The binder covers a face of its target made of three parts: a long, largely nonpolar loop near the start of the chain, the exposed strands beside it, and a helix rich in arginine. The target is a Sel1 repeat family protein from Sphingomonadales, and the binder is a minibinder of 87 residues. Structures and effects alike were computed from models of the complex; nothing was measured in an experiment.

Target sequence: MAIAGCATPSSPPICAALRGVGAVPITGAAGVTRIRYTYADEAMRLPHLQCRADQGDRTAMVELARALETGSGVARDDSRAAALYEKAAQDRPAFTSIYSPPVRPGGAGQVMMIPNADGGPGNAEAKYRLGHMLVEGRGIARDADRGRQLITEAERKHGRADDPGGI

Starting binder sequence: NSSDEAPLYIHIMIFKDKNGNSIFMIIIKIFDGFIITFSKPGKGNITEKEIKEMIEEAIKEVEERKKEEPALAEVYQHIIDILKAKL

Predicted starting complex, target first:
Amino acid sequence: MAIAGCATPSSPPICAALRGVGAVPITGAAGVTRIRYTYADEAMRLPHLQCRADQGDRTAMVELARALETGSGVARDDSRAAALYEKAAQDRPAFTSIYSPPVRPGGAGQVMMIPNADGGPGNAEAKYRLGHMLVEGRGIARDADRGRQLITEAERKHGRADDPGGI
Amino acid sequence: NSSDEAPLYIHIMIFKDKNGNSIFMIIIKIFDGFIITFSKPGKGNITEKEIKEMIEEAIKEVEERKKEEPALAEVYQHIIDILKAKL
């Protein structure tokens, strides 16, 4: 009895496949794994970071925004930094829905909730840094009330925003 | 350096709907923006034999990717090892 799998990546692995960029697993215990990027040329770090941010990697958005705030390896750009922090600070739904088709023709299908692999609270560092930029009006129009709210949110302990790998 | 690292997520799940269908899913998130999903619907309860066959098919796919993407070979092998431990 053969089982046909449908292996469909939600996006191509373009950032991991950039020339001169690879990755290795780093793990201490079974079932808990992290991936460390490797660079044949250190100059690939920034293009890789930009690609990851473009693909929705919240950690990369924050690191790129920090570089833009300080002018580290890129020209300083507070407006672009604030925009990246804003994207990284957004909560994403913890679950998504899929349609389960009917068992019989003409029957009723169902909507099912499954975990969203990219879900969860927005990045806490992004909330903290954006919050300060809003209080100061730096790179973004000043909004001290919103800024203080974000800083408060960043200081709360969240659930597992950086989950270790699981099965 | 935490900016050079990302968590690896592997989720193996079975869902049942009200009609008695099951959906078996394996979700592998290697990096943000790089997710491999295997899914198989089935009538009624999915058997342990069917689960093992679906895991074996996922292993075959990851082995193929390992050949195609040598820069990620160690990551793919680690995923294969985790999946084999579930057989």

The target's loop ran from about Ile3 to Ala17. Its neighboring strands offered a charged stretch, Arg34 to Tyr37, and a greasier one around Met112, Ile114 and Pro115. Arg45, Arg52 and Arg58 lay on helices.

In the starting design, the first strand of the binder ran along the charged stretch. Binder Asp4 formed a salt bridge with target Arg45, and binder Glu5 formed one with target Arg34. Binder Phe15, Ile23 and Met25 lay against the greasy strand. The third strand of the binder, from Gly33 to Phe38, followed the target's loop, and its last helix rested near target Val24 and Pro25. This design was the first current lead.

## Step 1: F15W, I23A and E57P

Predicted binding was unchanged by these three mutations together, and the current lead was kept. Phe15, on the binder's first strand, had packed against target Met112, Ile114 and Pro115; Trp15 lay against Val103, Gln110 and Met112 instead. Ala23 lost the contact that Ile23 had made with Met112. Position 57, on a helix, mattered little to the interface before or after. The binder also shifted, and His78 lost its hydrogen bond to target Thr33. Trp15 remained a large aromatic side chain on a mostly nonpolar patch, which may have helped to offset the losses.

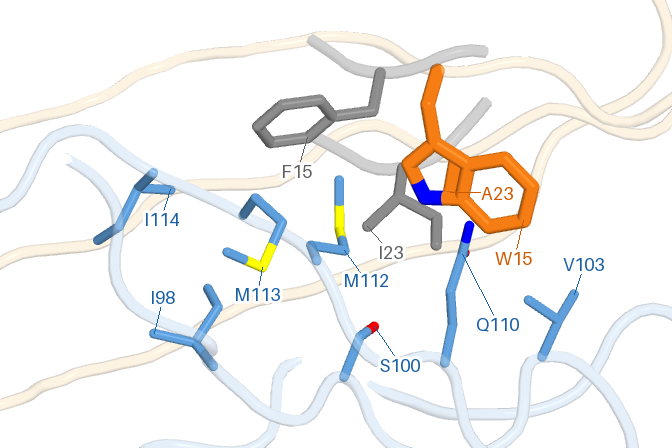
Close-up of F15W and I23A, with the old side chains in gray, the new ones in orange and target residues including Val103, Gln110 and Met112 in blue. Dashes in these pictures mark polar contacts in a single prediction; the text counts only contacts that most of the models share.

## Step 2: N1H, S3D and E5M

This combination was predicted to be damaging, so the current lead stood. Ser3, in the binder's opening loop, had used its backbone to hydrogen-bond target Arg52 and its side chain to hydrogen-bond target Glu63. Asp3 had neither bond and placed a negative charge near that of Glu63. Met5 still packed on target Ile26, Arg34 and Arg36, but the salt bridge from Glu5 to Arg34 was gone. Position 1 touched the target only lightly in both designs. The likely reason is electrostatic, with one favorable charge pair lost and one unfavorable pair created, though the step cannot divide the blame.

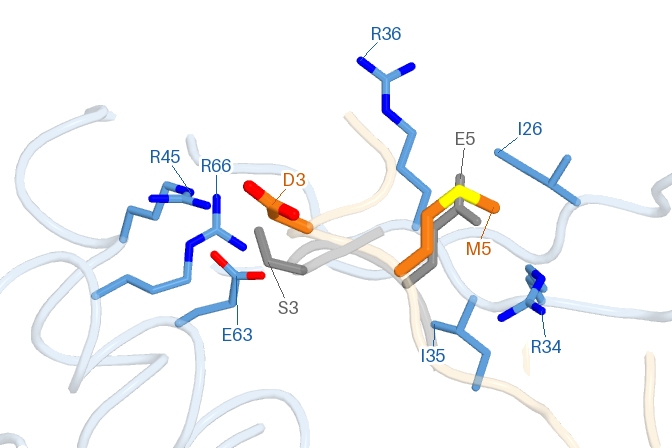
Close-up of S3D and E5M, with target residues including Arg34, Arg36 and Glu63.

## Step 3: I35V, T37A and M54L

The three mutations were predicted to be tolerated, with no real change, and the current lead remained in place. Ile35 and Thr37, on the binder's third strand, had paired backbone to backbone with target Ser10 and Thr8. Neither hydrogen bond appeared in the new model, and the one between binder Ala71 and target Ala23 was missing too. Binder Asp4 gained a hydrogen bond to target Tyr39. Position 54 had no lasting contact in either version. The contacts do not explain why so many lost bonds cost so little.

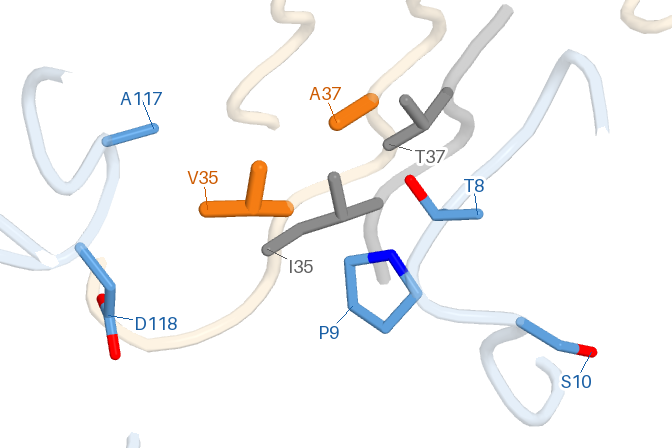
Close-up of I35V and T37A, with target residues including Thr8, Ser10 and Ala117.

## Step 4: D4Y

On its own, D4Y was predicted to destabilize the complex, and it was not carried forward. Asp4 sat in the loop before the first strand, paired by its backbone with target Tyr37 and by its charge with target Arg45. Tyr4 kept the backbone pairing and spread over Tyr37, Tyr39, Leu49, Thr59 and Ala60, but it gave up the salt bridge. The wider packing apparently did not make up for the lost charge pair beside an arginine.

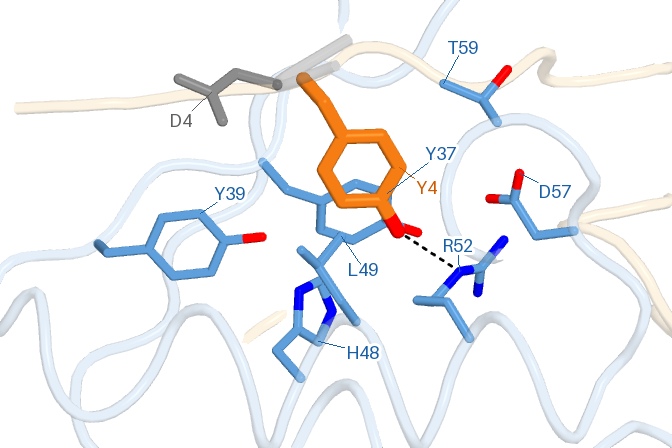
Close-up of D4Y, with target residues including Tyr37, Tyr39, Leu49 and Thr59.

## Step 5: I10N, I36W and S39V

Predicted affinity fell sharply with this trio, and the current lead was retained. In that lead, Ile10 made no lasting contact, Ile36 lightly touched target Ala7, and Ser39 lightly touched Ala4 and Gly5. The model could not place the new binder dependably, so there are no new contacts to compare. Since all three positions contributed so little directly, the old interface does not explain so large a loss.

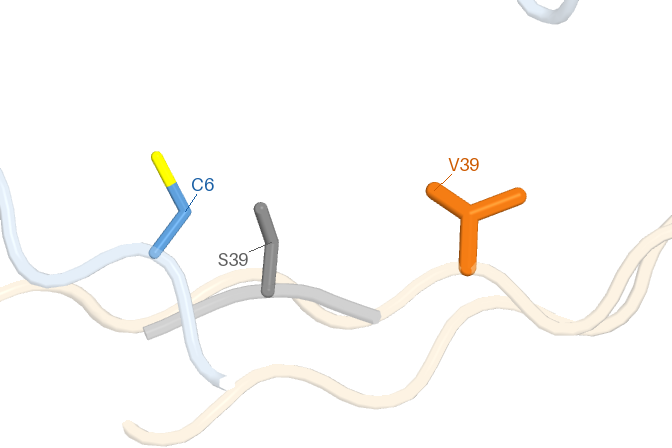
Close-up of S39V, with the variant laid onto the earlier design's pose and target Cys6 shown.

## Step 6: E5D, M25Q and D32N

A large drop in predicted binding followed these mutations, and the current lead did not change. Glu5 had paired with target Arg34, Met25 had packed on target Ile114, and Asp32 had lain against target Asp57, an acid beside an acid. Again the placement of the variant was too uncertain to read its contacts. Asp5 kept the negative charge, so loss of charge cannot be the complaint there. Replacing nonpolar Met25 with polar Gln opposite an isoleucine is a plausible contributor, but the step does not isolate it.

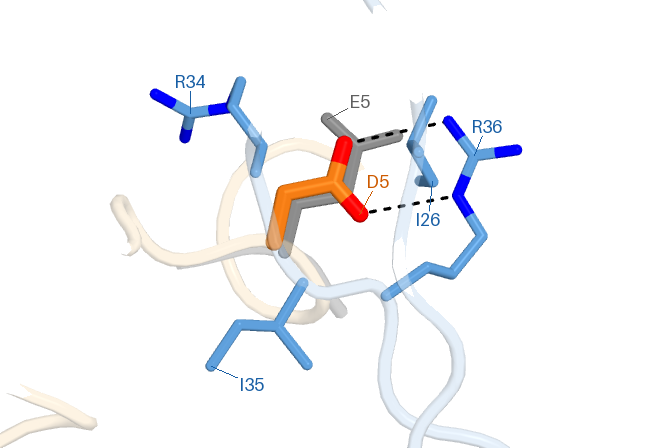
Close-up of E5D, with target residues Ile26, Arg34, Ile35 and Arg36.

## Step 7: E5M, N21E and S39F

Together these mutations were predicted to reduce binding, and the design was set aside. Met5 packed on target Arg34 and Arg36 but lost the salt bridge with Arg34, as it had in step 2. On the second strand, Glu21 touched target Val103 less than Asn21 had. Phe39 gained packing on target Gly5. Elsewhere, binder Arg65 formed a hydrogen bond with target Ser11, and binder Leu72 packed on target Ile14. These gains did not rescue the design, perhaps because an uncharged side chain at position 5 leaves Arg34 without its partner.

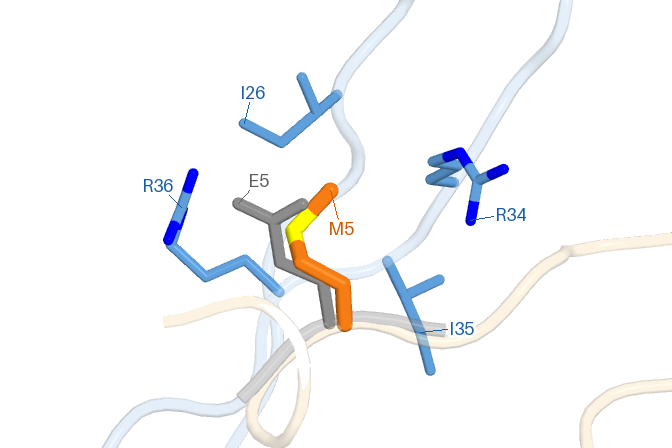
Close-up of E5M, with target residues Ile26, Arg34, Ile35 and Arg36.

## Step 8: L72A

This single mutation was predicted to be advantageous, and the design carrying it became the current lead. Leu72, in the loop before the binder's last helix, had packed on target Ala16. Ala72 packed on target Ile14 instead, and the binder shifted. Nearby, the side chain of binder Glu69 now hydrogen-bonded the backbone of Ala16 and packed on that residue, while binder Val75 reached Ile14. The salt bridge between binder Lys29 and target Asp118 was lost. The smaller side chain may have let this part of the binder settle closer to the target's loop.

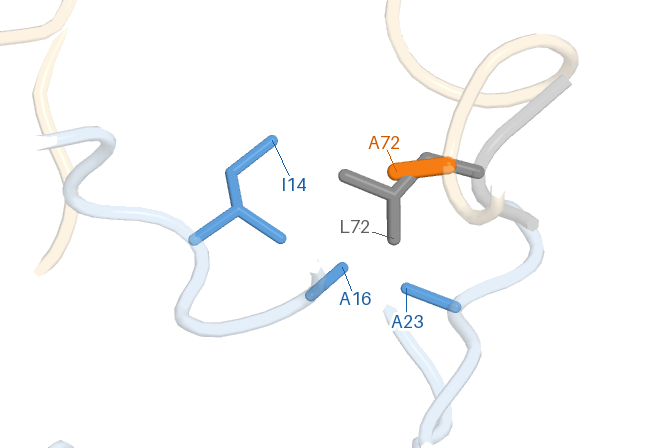
Close-up of L72A, with target residues Ile14, Ala16 and Ala23.

## Step 9: A71E

Next door, A71E was predicted to be damaging, and the lead with Ala72 was kept. Ala71 had paired backbone to backbone with target Ala23. Glu71 preserved that pairing and added packing on target Val21, but binder Glu69 no longer packed on target Ala16. A long, charged side chain may suit this mostly nonpolar spot poorly, although the contacts account for the loss only in part.

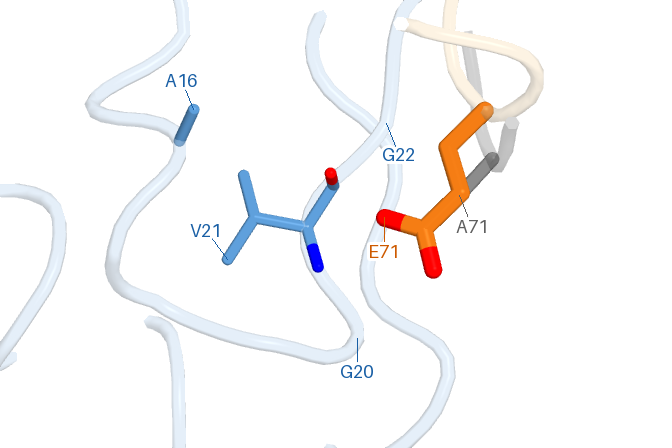
Close-up of A71E, with target residues Ala16, Gly20, Val21 and Gly22.

## Step 10: D17M, F31G and P41V

The trio was predicted to stabilize the complex, and it replaced the current lead. Asp17, on the first strand, had hydrogen-bonded target Gln110; Met17 packed on target Met112. Phe31 had packed on target Gly56 and Asp57, whereas Gly31 left only a light touch on Asp57. Val41 packed on target Ile98, where Pro41 had packed on Val103. The binder shifted, and hydrogen bonds appeared from Asn21 to target Ser100 and from the side chain of Arg65 to the backbone of target Ser11. Against this, Phe15 lost Met112 and Val75 lost Ile14. Met17 places a nonpolar side chain against another, a reasonable source of gain, but none of the three mutations was tested alone.

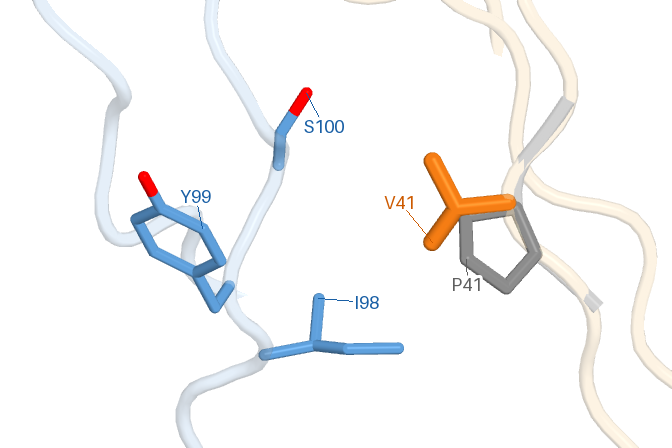
Close-up of P41V, with the old binder laid onto the new pose and target residues Ile98, Tyr99 and Ser100.

## Step 11: D32W

Predicted binding was reduced by D32W, so the current lead carried on unchanged. In that lead, Asp32 formed a salt bridge with target Arg58. Trp32 packed on target Gly56, Asp57 and Asp118 instead, and the salt bridge disappeared. The binder shifted, losing the hydrogen bond between Asn21 and target Ser100, though Phe15 regained Met112. An aromatic ring can pack here, but it cannot replace the negative charge that had faced Arg58, and that may be why the design suffered.

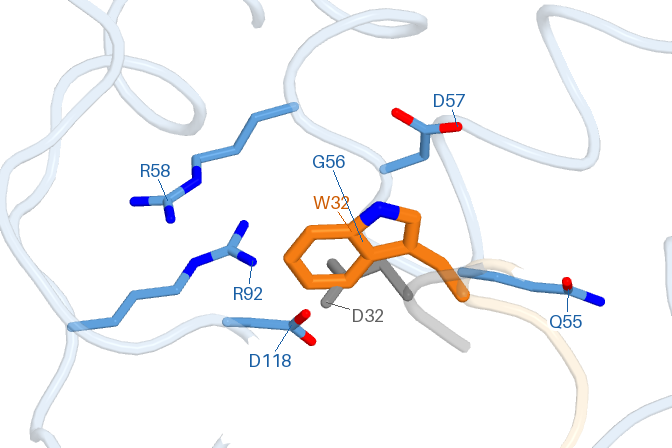
Close-up of D32W, with the old binder laid onto the new pose and target residues including Asp57, Arg58 and Asp118.

## Step 12: A6S, I12S and E74W

These mutations were predicted to be severely damaging, and none was kept. Ala6 had paired by its backbone with target Ile35 and packed on target Tyr37. Ile12 had no lasting contact, and Glu74, on the last helix, had packed on target Pro25. With no trustworthy arrangement for the variant, its contacts could not be compared, and the old ones do not show which mutation did the harm.

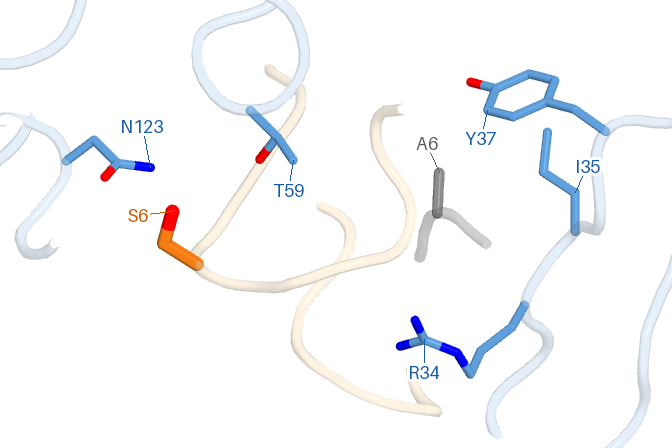
Close-up of A6S, with the variant laid onto the earlier design's pose and target residues including Ile35 and Tyr37.

## Step 13: A6V

Tested alone, A6V was predicted to be tolerated, with no meaningful change, and Ala6 stayed in the current lead. Val6 kept both the backbone pairing with target Ile35 and the packing on target Tyr37. The backbone of binder Glu5 also gained a hydrogen bond to target Arg34, and binder Phe34 packed on target Ser11. Valine is slightly larger than alanine but equally nonpolar, which fits the neutral result.

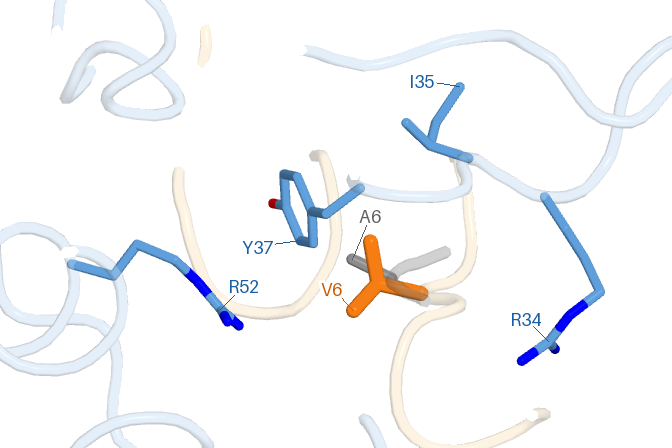
Close-up of A6V, with target residues including Arg34, Ile35 and Tyr37.

## Step 14: E5S, N19F and A71P

Predicted affinity collapsed with this set, and the current lead survived. Glu5 now formed salt bridges with both target Arg34 and Arg36, Asn19 hydrogen-bonded target Ser100, and Ala71 paired by its backbone with target Ala23. No reliable model of the variant was available to show which contacts remained. Ser5 cannot supply the negative charge that had faced the two arginines, a likely part of the loss, but the other two mutations may also have contributed.

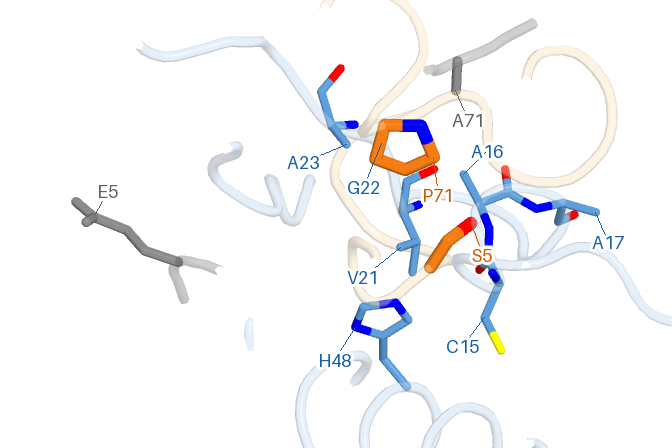
Close-up of E5S and A71P, with the variant laid onto the earlier design's pose and target residues including Ala16, Val21 and Ala23.

## Step 15: K43R

K43R left predicted binding essentially where it was, and the current lead was not replaced. Lys43, in a loop, had packed on target Val103; the side chain of Arg43 hydrogen-bonded that residue's backbone. Meanwhile, binder Arg65 lost its hydrogen bond to the backbone of target Ser11. Both side chains are long and positively charged, so a small effect is unsurprising.

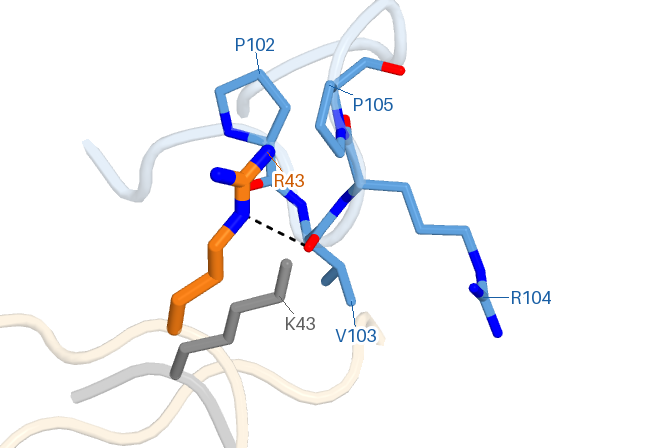
Close-up of K43R, with target residues Pro102, Val103, Arg104 and Pro105.

## Step 16: E5Q, M17W and H78L

A severe loss was predicted for this combination, and the current lead was kept. Glu5 had its salt bridges to target Arg34 and Arg36, Met17 packed on target Met112, and His78, on the last helix, both packed on and hydrogen-bonded target Thr33. The variant's position on the target could not be settled, so its contacts remain unknown. Gln5 is close to glutamate in size but carries no charge, which may have weakened the hold on the arginines. The shares of Trp17 and Leu78 cannot be separated.

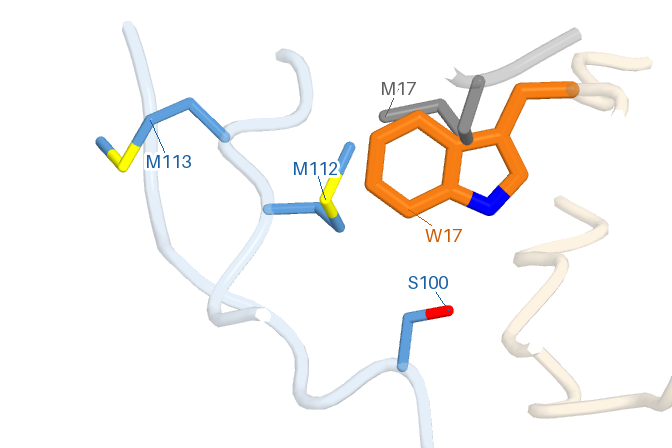
Close-up of M17W, with the variant laid onto the earlier design's pose and target residues Ser100, Met112 and Met113.

## Step 17: F15I, I35V and I82T

The combination was predicted to be advantageous and became the current lead. Ile15 only lightly touched target Pro115, on which Phe15 had packed. Ile35 had packed on target Ala117 and Asp118; Val35 instead paired backbone to backbone with target Ser10. Position 82, on the last helix, had no lasting contact before or after. Binder Leu8 gained packing on target Arg34. The restored backbone pairing may have helped, but I35V had been neutral in different company, so the credit stays shared.

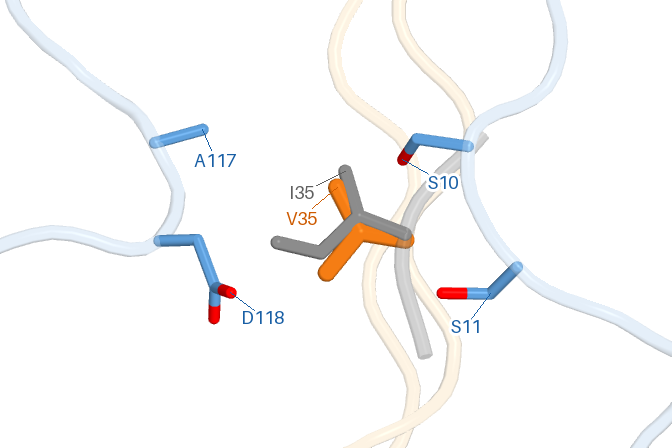
Close-up of I35V, with target residues Ser10, Ser11, Ala117 and Asp118.

## The best design and what this target favors

The design from step 17 was the overall best, and its predicted binding was far better than that of the start. It carried F15I, D17M, F31G, I35V, P41V, L72A and I82T.

Final binder sequence: NSSDEAPLYIHIMIIKMKNGNSIFMIIIKIGDGFVITFSKVGKGNITEKEIKEMIEEAIKEVEERKKEEPAAAEVYQHIIDTLKAKL

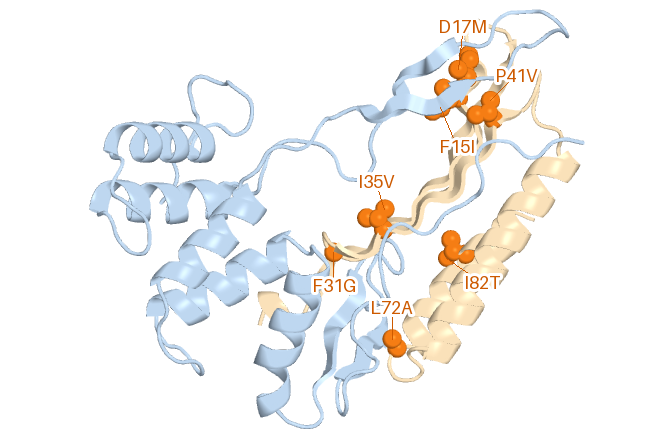
The whole final complex, with the target in pale blue, the binder in pale orange and the side chains that differ from the start as orange spheres.

The predictions favored acids opposite the target's arginines. Asp4 faced Arg45, and Asp32 came to face Arg58; replacing either one alone with a large aromatic reduced predicted binding. Glu5 faced Arg34. Met, Asp, Ser and Gln at position 5 all appeared in weakened designs, but always with other mutations, so the case for glutamate is strong without being isolated. The result with Asp suggests that charge alone may not be enough.

Near the target's loop, small side chains did best. Ala72 was the one gain traced to a single mutation. Ala71 paired with Ala23, and Glu there was damaging alone, while Pro appeared only in a failed combination. Position 6 accepted Ala or Val; Ser was seen only in a severely damaging set.

Along the greasy strand, the best design placed Met17 against Met112 and Met25 against Ile114. Position 15 seemed flexible, since Trp and Ile both appeared in designs that held or gained. On the third strand, Val35 was neutral in one combination and part of a gain in another, and its backbone pairing with Ser10 was a feature of the best design. At position 43, Lys and Arg were interchangeable.

The predictions therefore favor keeping the acids, keeping positions 71 and 72 small, and lining the Met112 strand with nonpolar side chains. They advise against trading a salt bridge for broader aromatic packing. Mutations tried only in groups, such as M25Q, E74W and H78L, would need testing alone before any firm rule is drawn from them.